# Shaping a nanobody against Cmr5

A tyrosine on a helix of Cmr5, the CRISPR type III-B/RAMP module-associated protein from Blautia, forms a hydrogen bond with the backbone of a designed nanobody. Around it lies a mostly helical site of mixed charged and uncharged side chains.

Target sequence, possibly a single domain: MKNNEKFQTDVEMVPKALRDQAQTREPEEEAIGLYRKFTTTKQEPVRLAAALRGFFLPEAEDQEKEAYGIYLKSRIRPAVEALIDGDDVEKLEELESLGWLDGKNLDSFIRIARQKQKNAALVWFLHLKKEKNGFKDRDFSL

Starting nanobody: EVQLVESGGGLVQAGGSLRLSCVASGITEQSFRMAWYRQPPGNERDWVATILDDDTFYADSVKGRFTVSRDNAKNTLYLQMNSLEPEDTATYYCWDVANKIWGQGTLVTVSS

Backbone model:
Amino acid sequence: MKNNEKFQTDVEMVPKALRDQAQTREPEEEAIGLYRKFTTTKQEPVRLAAALRGFFLPEAEDQEKEAYGIYLKSRIRPAVEALIDGDDVEKLEELESLGWLDGKNLDSFIRIARQKQKNAALVWFLHLKKEKNGFKDRDFSL
Amino acid sequence: EVQLVESGGGLVQAGGSLRLSCVASGITEQSFRMAWYRQPPGNERDWVATILDDDTFYADSVKGRFTVSRDNAKNTLYLQMNSLEPEDTATYYCWDVANKIWGQGTLVTVSS
């Protein structure tokens, strides 16, 4: 429990530091720096944050994006929790379009979004849950 | 100069096992950040497994059957492949994740 609380705190703080560093770099230099951080860090929250930012960076090379994707998919629960912290529906939609969100954790993500008052993410997860349960809704409405 | 050489491929019957090796030569890193990919005949290269230091990751299609391991003293990455199926037929490549370097590949053929 204490380790999970520290991990969640690090997940919230590290993306801000990466964003602040990005404001001083050209896009290609940011992509190179993110990949170097991703491959060299031994701190899991730093690796996760670098992968999340790097995966969505258009300047990332195809092989870099694949490496980020492999990591993010294997760490999908903390990746989604980090996107909830940023209320980042656009990236959440992208992960869903890739088929990486399977629904088993939806109630947990809804609770997290509600507790942290991340309203766009909360609404998005509620819609996603309804869509995945759509056959039940149709049965009841008839 | 870093070079990667795969070995251990060959012909094996379904249900069999093989162990692939990837030897890294040159002055290399102190931590292992390597991956295995495979390219089935006529298809694109698919990810198989990754090791990032002490963490290992596997494609769903091989999880439970394949195991990646390393010998840091020999700068060697291994892929133990068990319960092989014809769909595992491919050229297997190792990939240095940090340096973005591919090996030459080793062919694995799994027959019925």
């Amino acid at each position: 429990m204490k380790n999970n609380e520290k991990f969640q705190t690090d997940v919230e703080m590290v993306p801000k530091a990466l964003r602040d560093q990005a404001q001083t770099r050209e896009p290609e230099e940011e992509a190179i720096g993110l990949y170097r951080k991703f491959t060299t860090t031994k701190q899991e929250p730093v690796r996760l944050a670098a992968a999340l930012r790097g995966f969505f960076l258009p300047e990332a090379e195809d092989q870099e994006k694949e490496a980020y994707g492999i990591y993010l998919k294997s760490r999908i629960r903390p990746a989604v929790e980090a996107l909830i912290d940023g209320d980042d529906v656009e990236k959440l939609e992208e992960l869903e379009s890739l088929g990486w969100l399977d629904g088993k954790n939806l109630d947990s993500f809804i609770r997290i979004a509600r507790q942290k008052q991340k309203n766009a993410a909360l609404v998005w997860f509620l819609h996603l849950k309804k869509e995945k349960n759509g056959f039940k809704d149709r049965d009841f409405s008839l | 100069e870093v070079q990667l050489v795969e070995s251990g491929g060959g012909l094996v019957q379904a249900g069999g096992s093989l162990r692939l090796s990837c030897v890294a030569s040159g002055i290399t890193e102190q931590s292992f950040r390597m991956a295995w990919y495979r390219q089935p005949p006529g298809n694109e290269r698919d990810w198989v497994a990754t090791i990032l230091d002490d963490d290992t990751f596997y494609a769903d299609s091989v999880k439970g059957r394949f195991t990646v391991s390393r010998d840091n003293a020999k700068n060697t990455l291994y892929l133990q492949m068990n319960s092989l199926e014809p769909e595992d037929t491919a050229t297997y490549y190792c990939w240095d994740v940090a340096n973005k370097i591919w090996g030459q590949g080793t062919l694995v053929t799994v027959s019925s």

Every structure and every effect on binding described here is computed, not measured. Numbering is sequential along each chain, with no antibody scheme. Mutations are always in the binder, and each variant is compared with the parent, the best design so far.

## 1. T50->S

T50, in CDR2, only grazes the target's I70. Does the T50->S variant gain or lose affinity?

Result: It loses a great deal of predicted affinity, and no reliable pose emerges. So faint a contact hardly explains this. Threonine's methyl group may help support the binder's own surface.

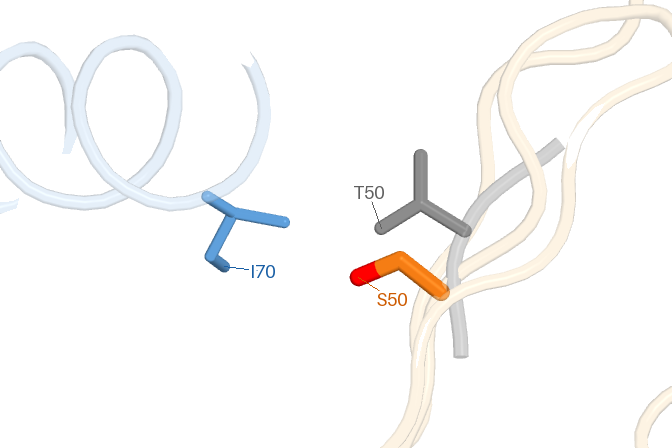
T50->S beside target I70, with the old side chain gray, the new one orange and the target blue. Here and below, any dashes link polar atoms that lie close in one sampled model; some don't hold up in repeat predictions, and the text doesn't count them.

## 2. T50->A/V97->I

T50 brushes target I70, while the backbone of V97, in CDR3, hydrogen-bonds to target Y35. Is it true that T50->A/V97->I would leave binding unaffected?

Result: No, predicted binding drops sharply, with no dependable placement. Position 50 already looks sensitive, so the larger isoleucine cannot be judged separately.

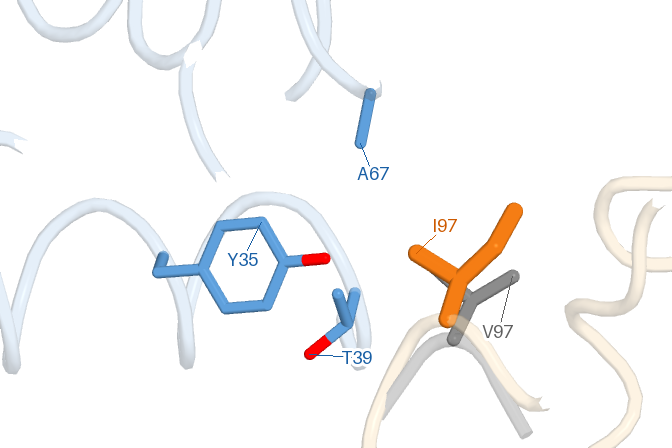
V97->I with target Y35, T39 and A67.

## 3. T50->S/F57->H

T50 sits at the edge of target I70, and F57, also in CDR2, rests against target Y71, S74 and R75. Would T50->S/F57->H disrupt binding?

Result: Yes, modelled binding is severely disrupted and the pose is uncertain. T50->S does this alone, so little can be learned about histidine.

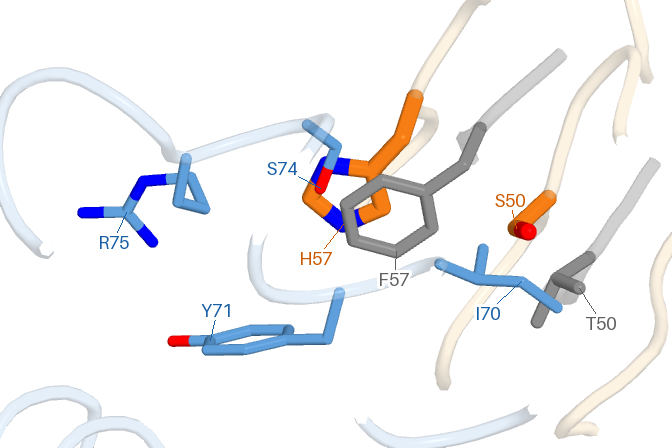
T50->S/F57->H with target I70, Y71, S74 and R75.

## 4. L52->T

L52, in CDR2, leans on the target's R47. If we introduce L52->T, should we expect the binder to improve?

Result: No, expect a steep decline, with no convincing pose. An arginine has a hydrocarbon stem that leucine can cover, and the shorter, more polar threonine probably covers it poorly.

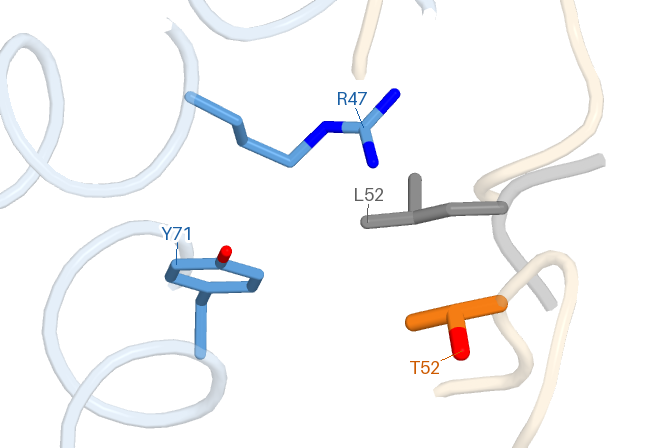
L52->T with target R47 and Y71.

## 5. F57->M

Consider F57->M, which replaces the ring lying against target Y71, S74 and R75. Does it raise, lower or preserve binding?

Result: It raises predicted binding greatly, and this variant becomes the parent. M57 keeps contact with target Y71 and S74 and reaches I70 in place of R75. A flexible hydrophobic chain may fit the helix better in this parent, though the contacts alone do not explain so large a gain.

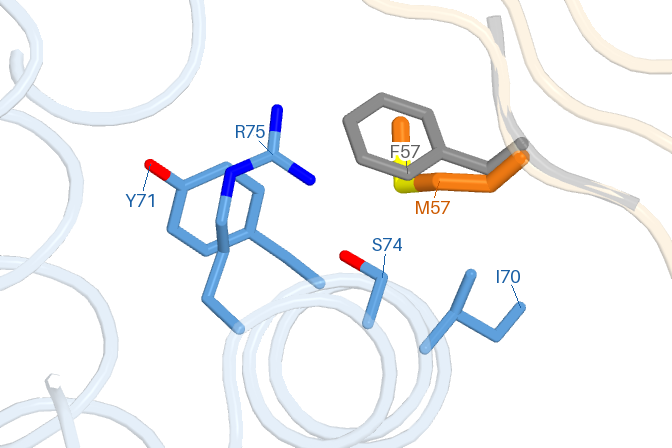
F57->M with target I70, Y71, S74 and R75.

## 6. R33->N/M57->Q

R33, in CDR1, lies against target T39 and T40 and hydrogen-bonds to their backbone, close to the like charge of target R47. M57 touches target I70, Y71 and S74. Is this a worse binder after R33->N/M57->Q?

Result: Yes, it is predicted to bind worse. N33 keeps only the bond to T39, and Q57 touches only S74. The binder's D53 gains a salt bridge to target K42, while its D55 loses one to R47. Reduced packing is a plausible cause, but either mutation could be responsible.

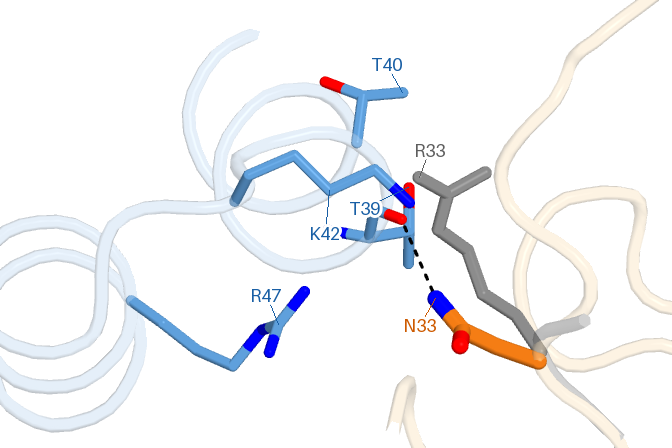
R33->N with target T39, T40, K42 and R47.

## 7. W95->Y/V97->Q

In CDR3, W95 rests on target Q63 and V97 makes the backbone bond to target Y35. Does the W95->Y/V97->Q variant gain or lose affinity?

Result: Predicted affinity falls heavily, and the binder cannot be placed reliably. Both replacements are more polar and may weaken the loop's packing, but their effects are not separable.

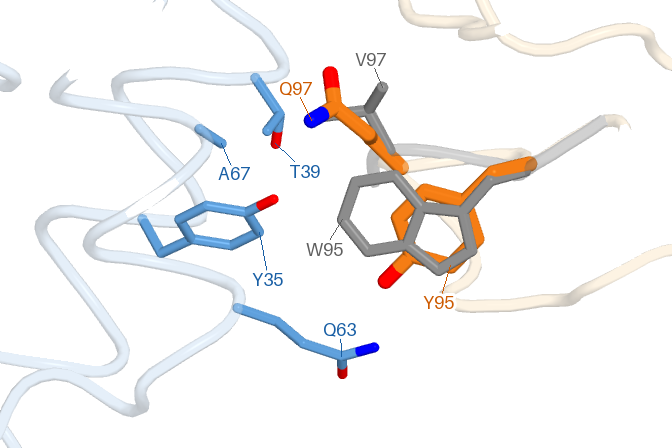
W95->Y/V97->Q laid onto the parent's pose, with target Y35, T39, Q63 and A67.

## 8. L52->G/K100->P

L52 contacts target F38 and R47. K100, in CDR3, lies against target Y35 and E64 and forms salt bridges with E61 and E64. Is it true that L52->G/K100->P would leave binding unaffected?

Result: No, computed binding collapses, leaving no trustworthy pose. Glycine removes a hydrophobic side chain, while proline removes the charge facing two glutamates and constrains the backbone. Either could suffice.

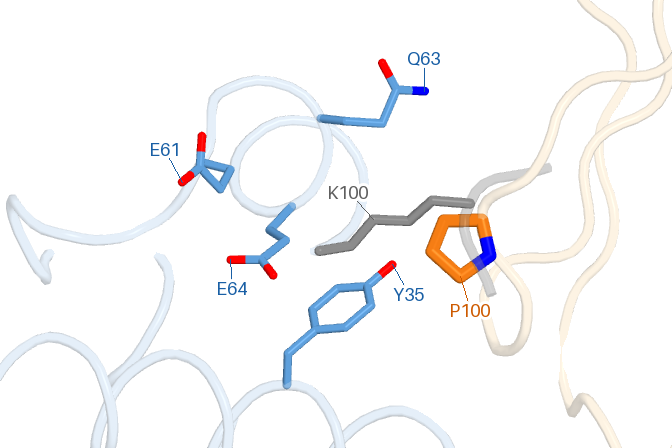
K100->P with target Y35, E61, Q63 and E64.

## 9. R33->L/D55->K

R33 bonds to the backbone of target T39 and T40. D55, in CDR2, forms salt bridges with target R47 and R75 but sits near E44. Would R33->L/D55->K disrupt binding?

Result: Yes, predicted binding is badly disrupted, and the pose shifts. L33 now meets target A67 and I70, the binder's W47 loses I70, and K55 lies near the positive R75. Reversing a charge beside arginines is a likely contributor, although it is not tested alone.

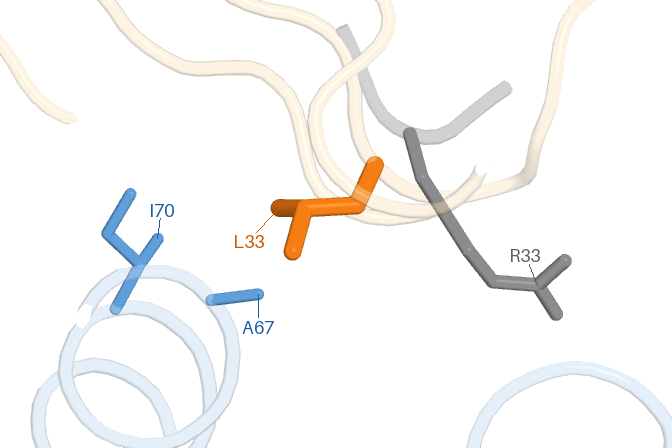
R33->L with target A67 and I70, the old binder laid onto the new pose.

## 10. T28->E

T28, in CDR1, has no lasting contact with the target. If we introduce T28->E, should we expect the binder to improve?

Result: No, expect no meaningful change, and the parent stays. E28 makes no lasting contact either, so its charge probably has little to act on.

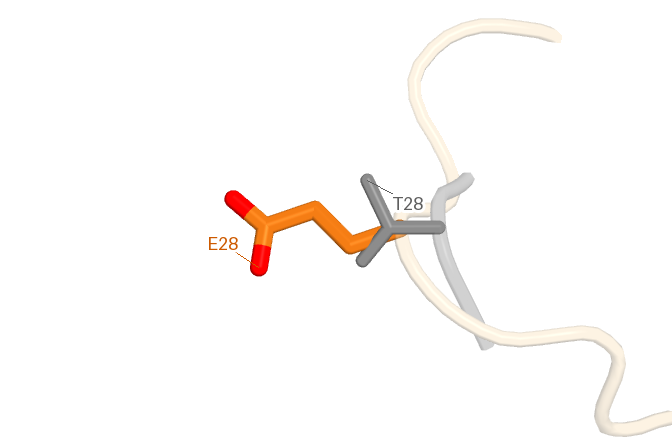
T28->E, with no target residue close enough to be drawn.

## 11. V97->D

Consider V97->D, at the residue whose backbone bonds to target Y35. Does it raise, lower or preserve binding?

Result: It lowers predicted binding drastically, and no credible pose remains. The side chain appears to matter even though the bond uses the backbone. Valine may fit a snug, sheltered space where a charge would be costly.

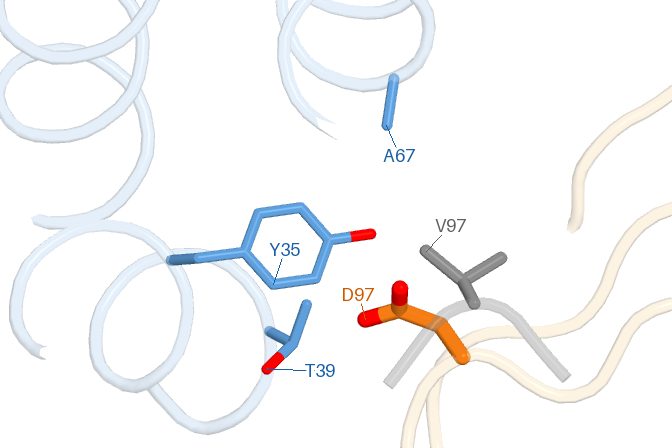
V97->D laid onto the parent's pose, with target Y35, T39 and A67.

## 12. R33->F/N99->R

R33 bonds to the backbone of target T39 and T40, near the positive R47. N99, in CDR3, has no stable target contact. Is this a worse binder after R33->F/N99->R?

Result: No, it is predicted to bind better, and it becomes the parent. F33 settles against target F38 and T39, and the binder's F32 gains contacts with T39, T40 and K42. The binder's D53 and D55 lose their salt bridges to R47. Aromatic packing and relief of charge repulsion may explain the gain. R99 makes no stable contact, but its contribution cannot be excluded.

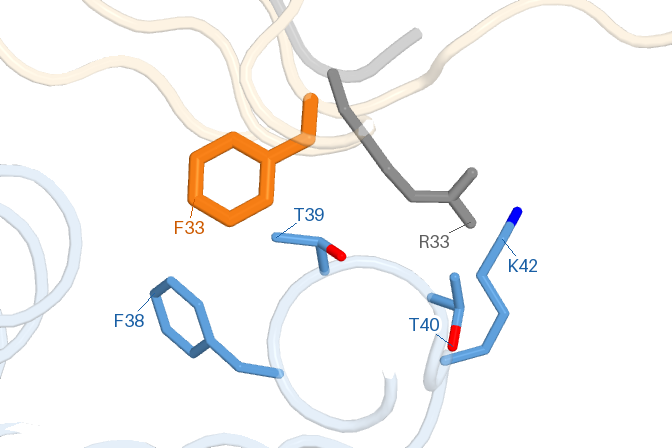
R33->F with target F38, T39, T40 and K42.

## 13. F33->Y/T50->P

F33 lies against target F38 and T39, and T50 skims target I70. Does the F33->Y/T50->P variant gain or lose affinity?

Result: It loses much of its predicted affinity. Y33 keeps F38 and trades T39 for target A67, hydrogen-bonding to its backbone, while P50 presses on I70. These new contacts do not explain the loss. Proline may distort the binder's strand, or the added hydroxyl may misplace the ring.

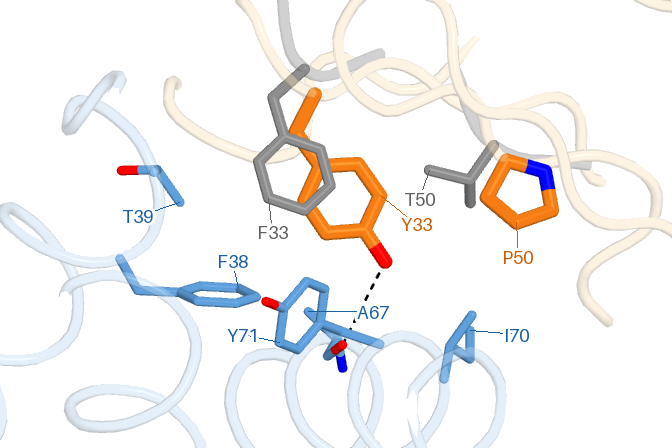
F33->Y/T50->P with target F38, T39, A67, I70 and Y71.

## 14. A98->V

A98, in CDR3, sits against the target's T39. Is it true that A98->V would leave binding unaffected?

Result: No, predicted binding drops markedly. Although larger, V98 scarcely reaches T39. Its branched side chain may keep the loop from seating as closely as alanine allows.

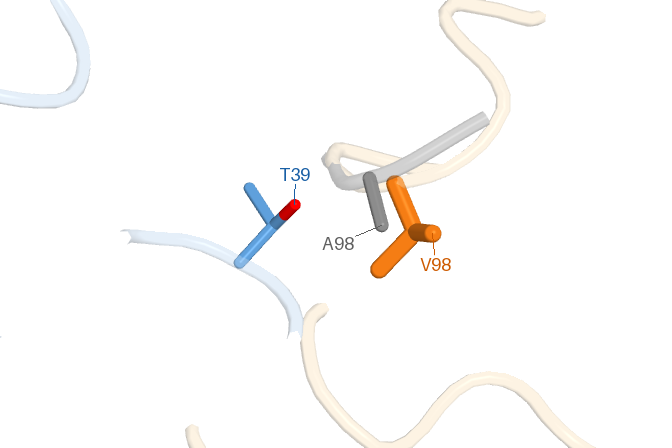
A98->V with target T39.

## 15. F33->Y/T50->R

F33 contacts target F38 and T39, while T50 only just reaches target I70. Would F33->Y/T50->R disrupt binding?

Result: Yes, modelled binding suffers greatly. Y33 keeps only F38, and the binder's F32 also loses T39. R50 touches I70 and hydrogen-bonds to target S74, but brings its charge near R75. Repulsion and lost packing may both contribute. Since tyrosine appears only alongside changes to T50, its own effect stays unknown.

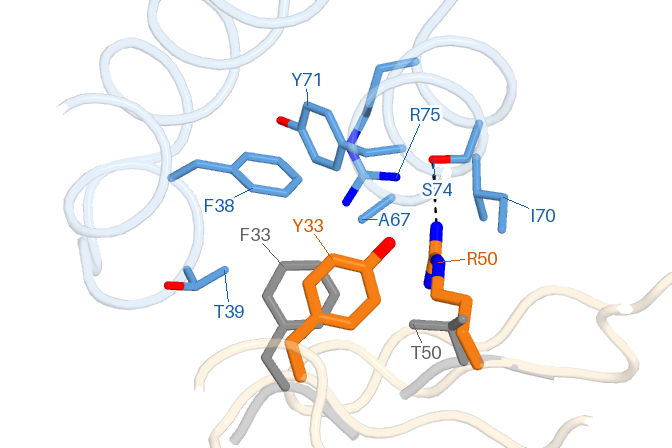
F33->Y/T50->R with target F38, T39, I70, S74 and R75.

## 16. D53->G/M57->F

In this parent, D53 of CDR2 grazes target K42 and M57 rests on target S74. If we introduce D53->G/M57->F, should we expect the binder to improve?

Result: No, expect about the same binding, so the parent stays. G53 has no lasting contact, F57 covers target Y71, S74 and R75, and the binder's F32 loses T39 and T40. Gains and losses may roughly cancel.

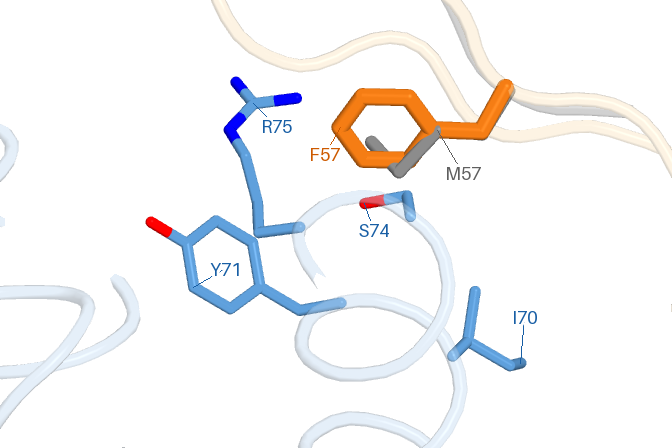
M57->F with target I70, Y71, S74 and R75.

## 17. M57->F

Consider M57->F alone, at the residue touching target S74. Does it raise, lower or preserve binding?

Result: It preserves predicted binding, and the parent is kept. F57 contacts target I70, Y71 and S74. Methionine's earlier advantage therefore seems to depend on the rest of the binder. The similar outcome with and without D53->G also suggests that D53 adds little here.

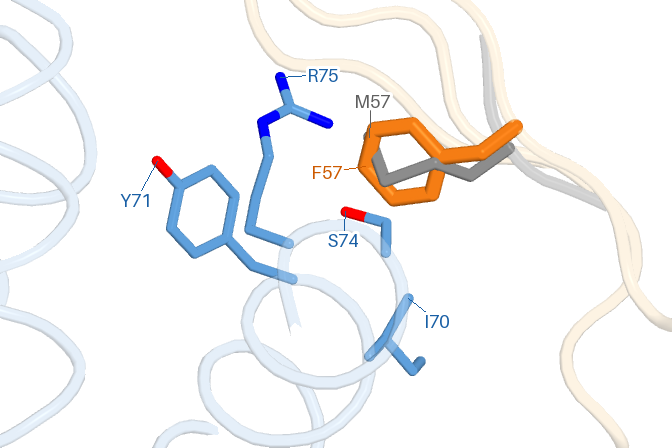
M57->F with target I70, Y71, S74 and R75.

## The best design and what this target wants

The best design is variant 12, carrying R33->F/F57->M/N99->R. It is predicted to bind far better than the start, with a confidently modelled interface.

Final nanobody: EVQLVESGGGLVQAGGSLRLSCVASGITEQSFFMAWYRQPPGNERDWVATILDDDTMYADSVKGRFTVSRDNAKNTLYLQMNSLEPEDTATYYCWDVARKIWGQGTLVTVSS

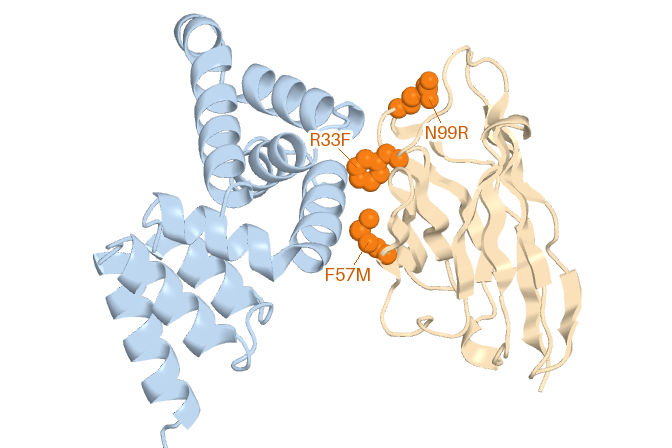
The final complex, with the target pale blue, the binder pale orange and the side chains that differ from the start as orange spheres.

The predictions favor aromatic cover for the target's F38 to K42 stretch, supplied by the binder's F32 and F33. In CDR2, they favor leucine at 52 against target R47 and Y71, and a hydrophobic residue at 57 near target S74, where methionine and phenylalanine do about equally well in the final background. Binder T50 is best retained: it makes little contact, yet every variant replacing it fares far worse.

In CDR3, the predictions favor valine at 97, with its backbone bonded to target Y35, and a small alanine at 98 against T39. The best design also keeps W95 on target Q63, framework Y37 on E66 and framework W47 on I70. Its charges complement the target's, with D55 facing R75 and K100 facing E61 and E64. None of these five binder residues is varied alone, so their individual importance is less certain.

The changes to avoid, by these predictions, are shortening L52, enlarging A98, putting an acid at 97 and, more tentatively, bringing positive charge near the target's R47 or R75.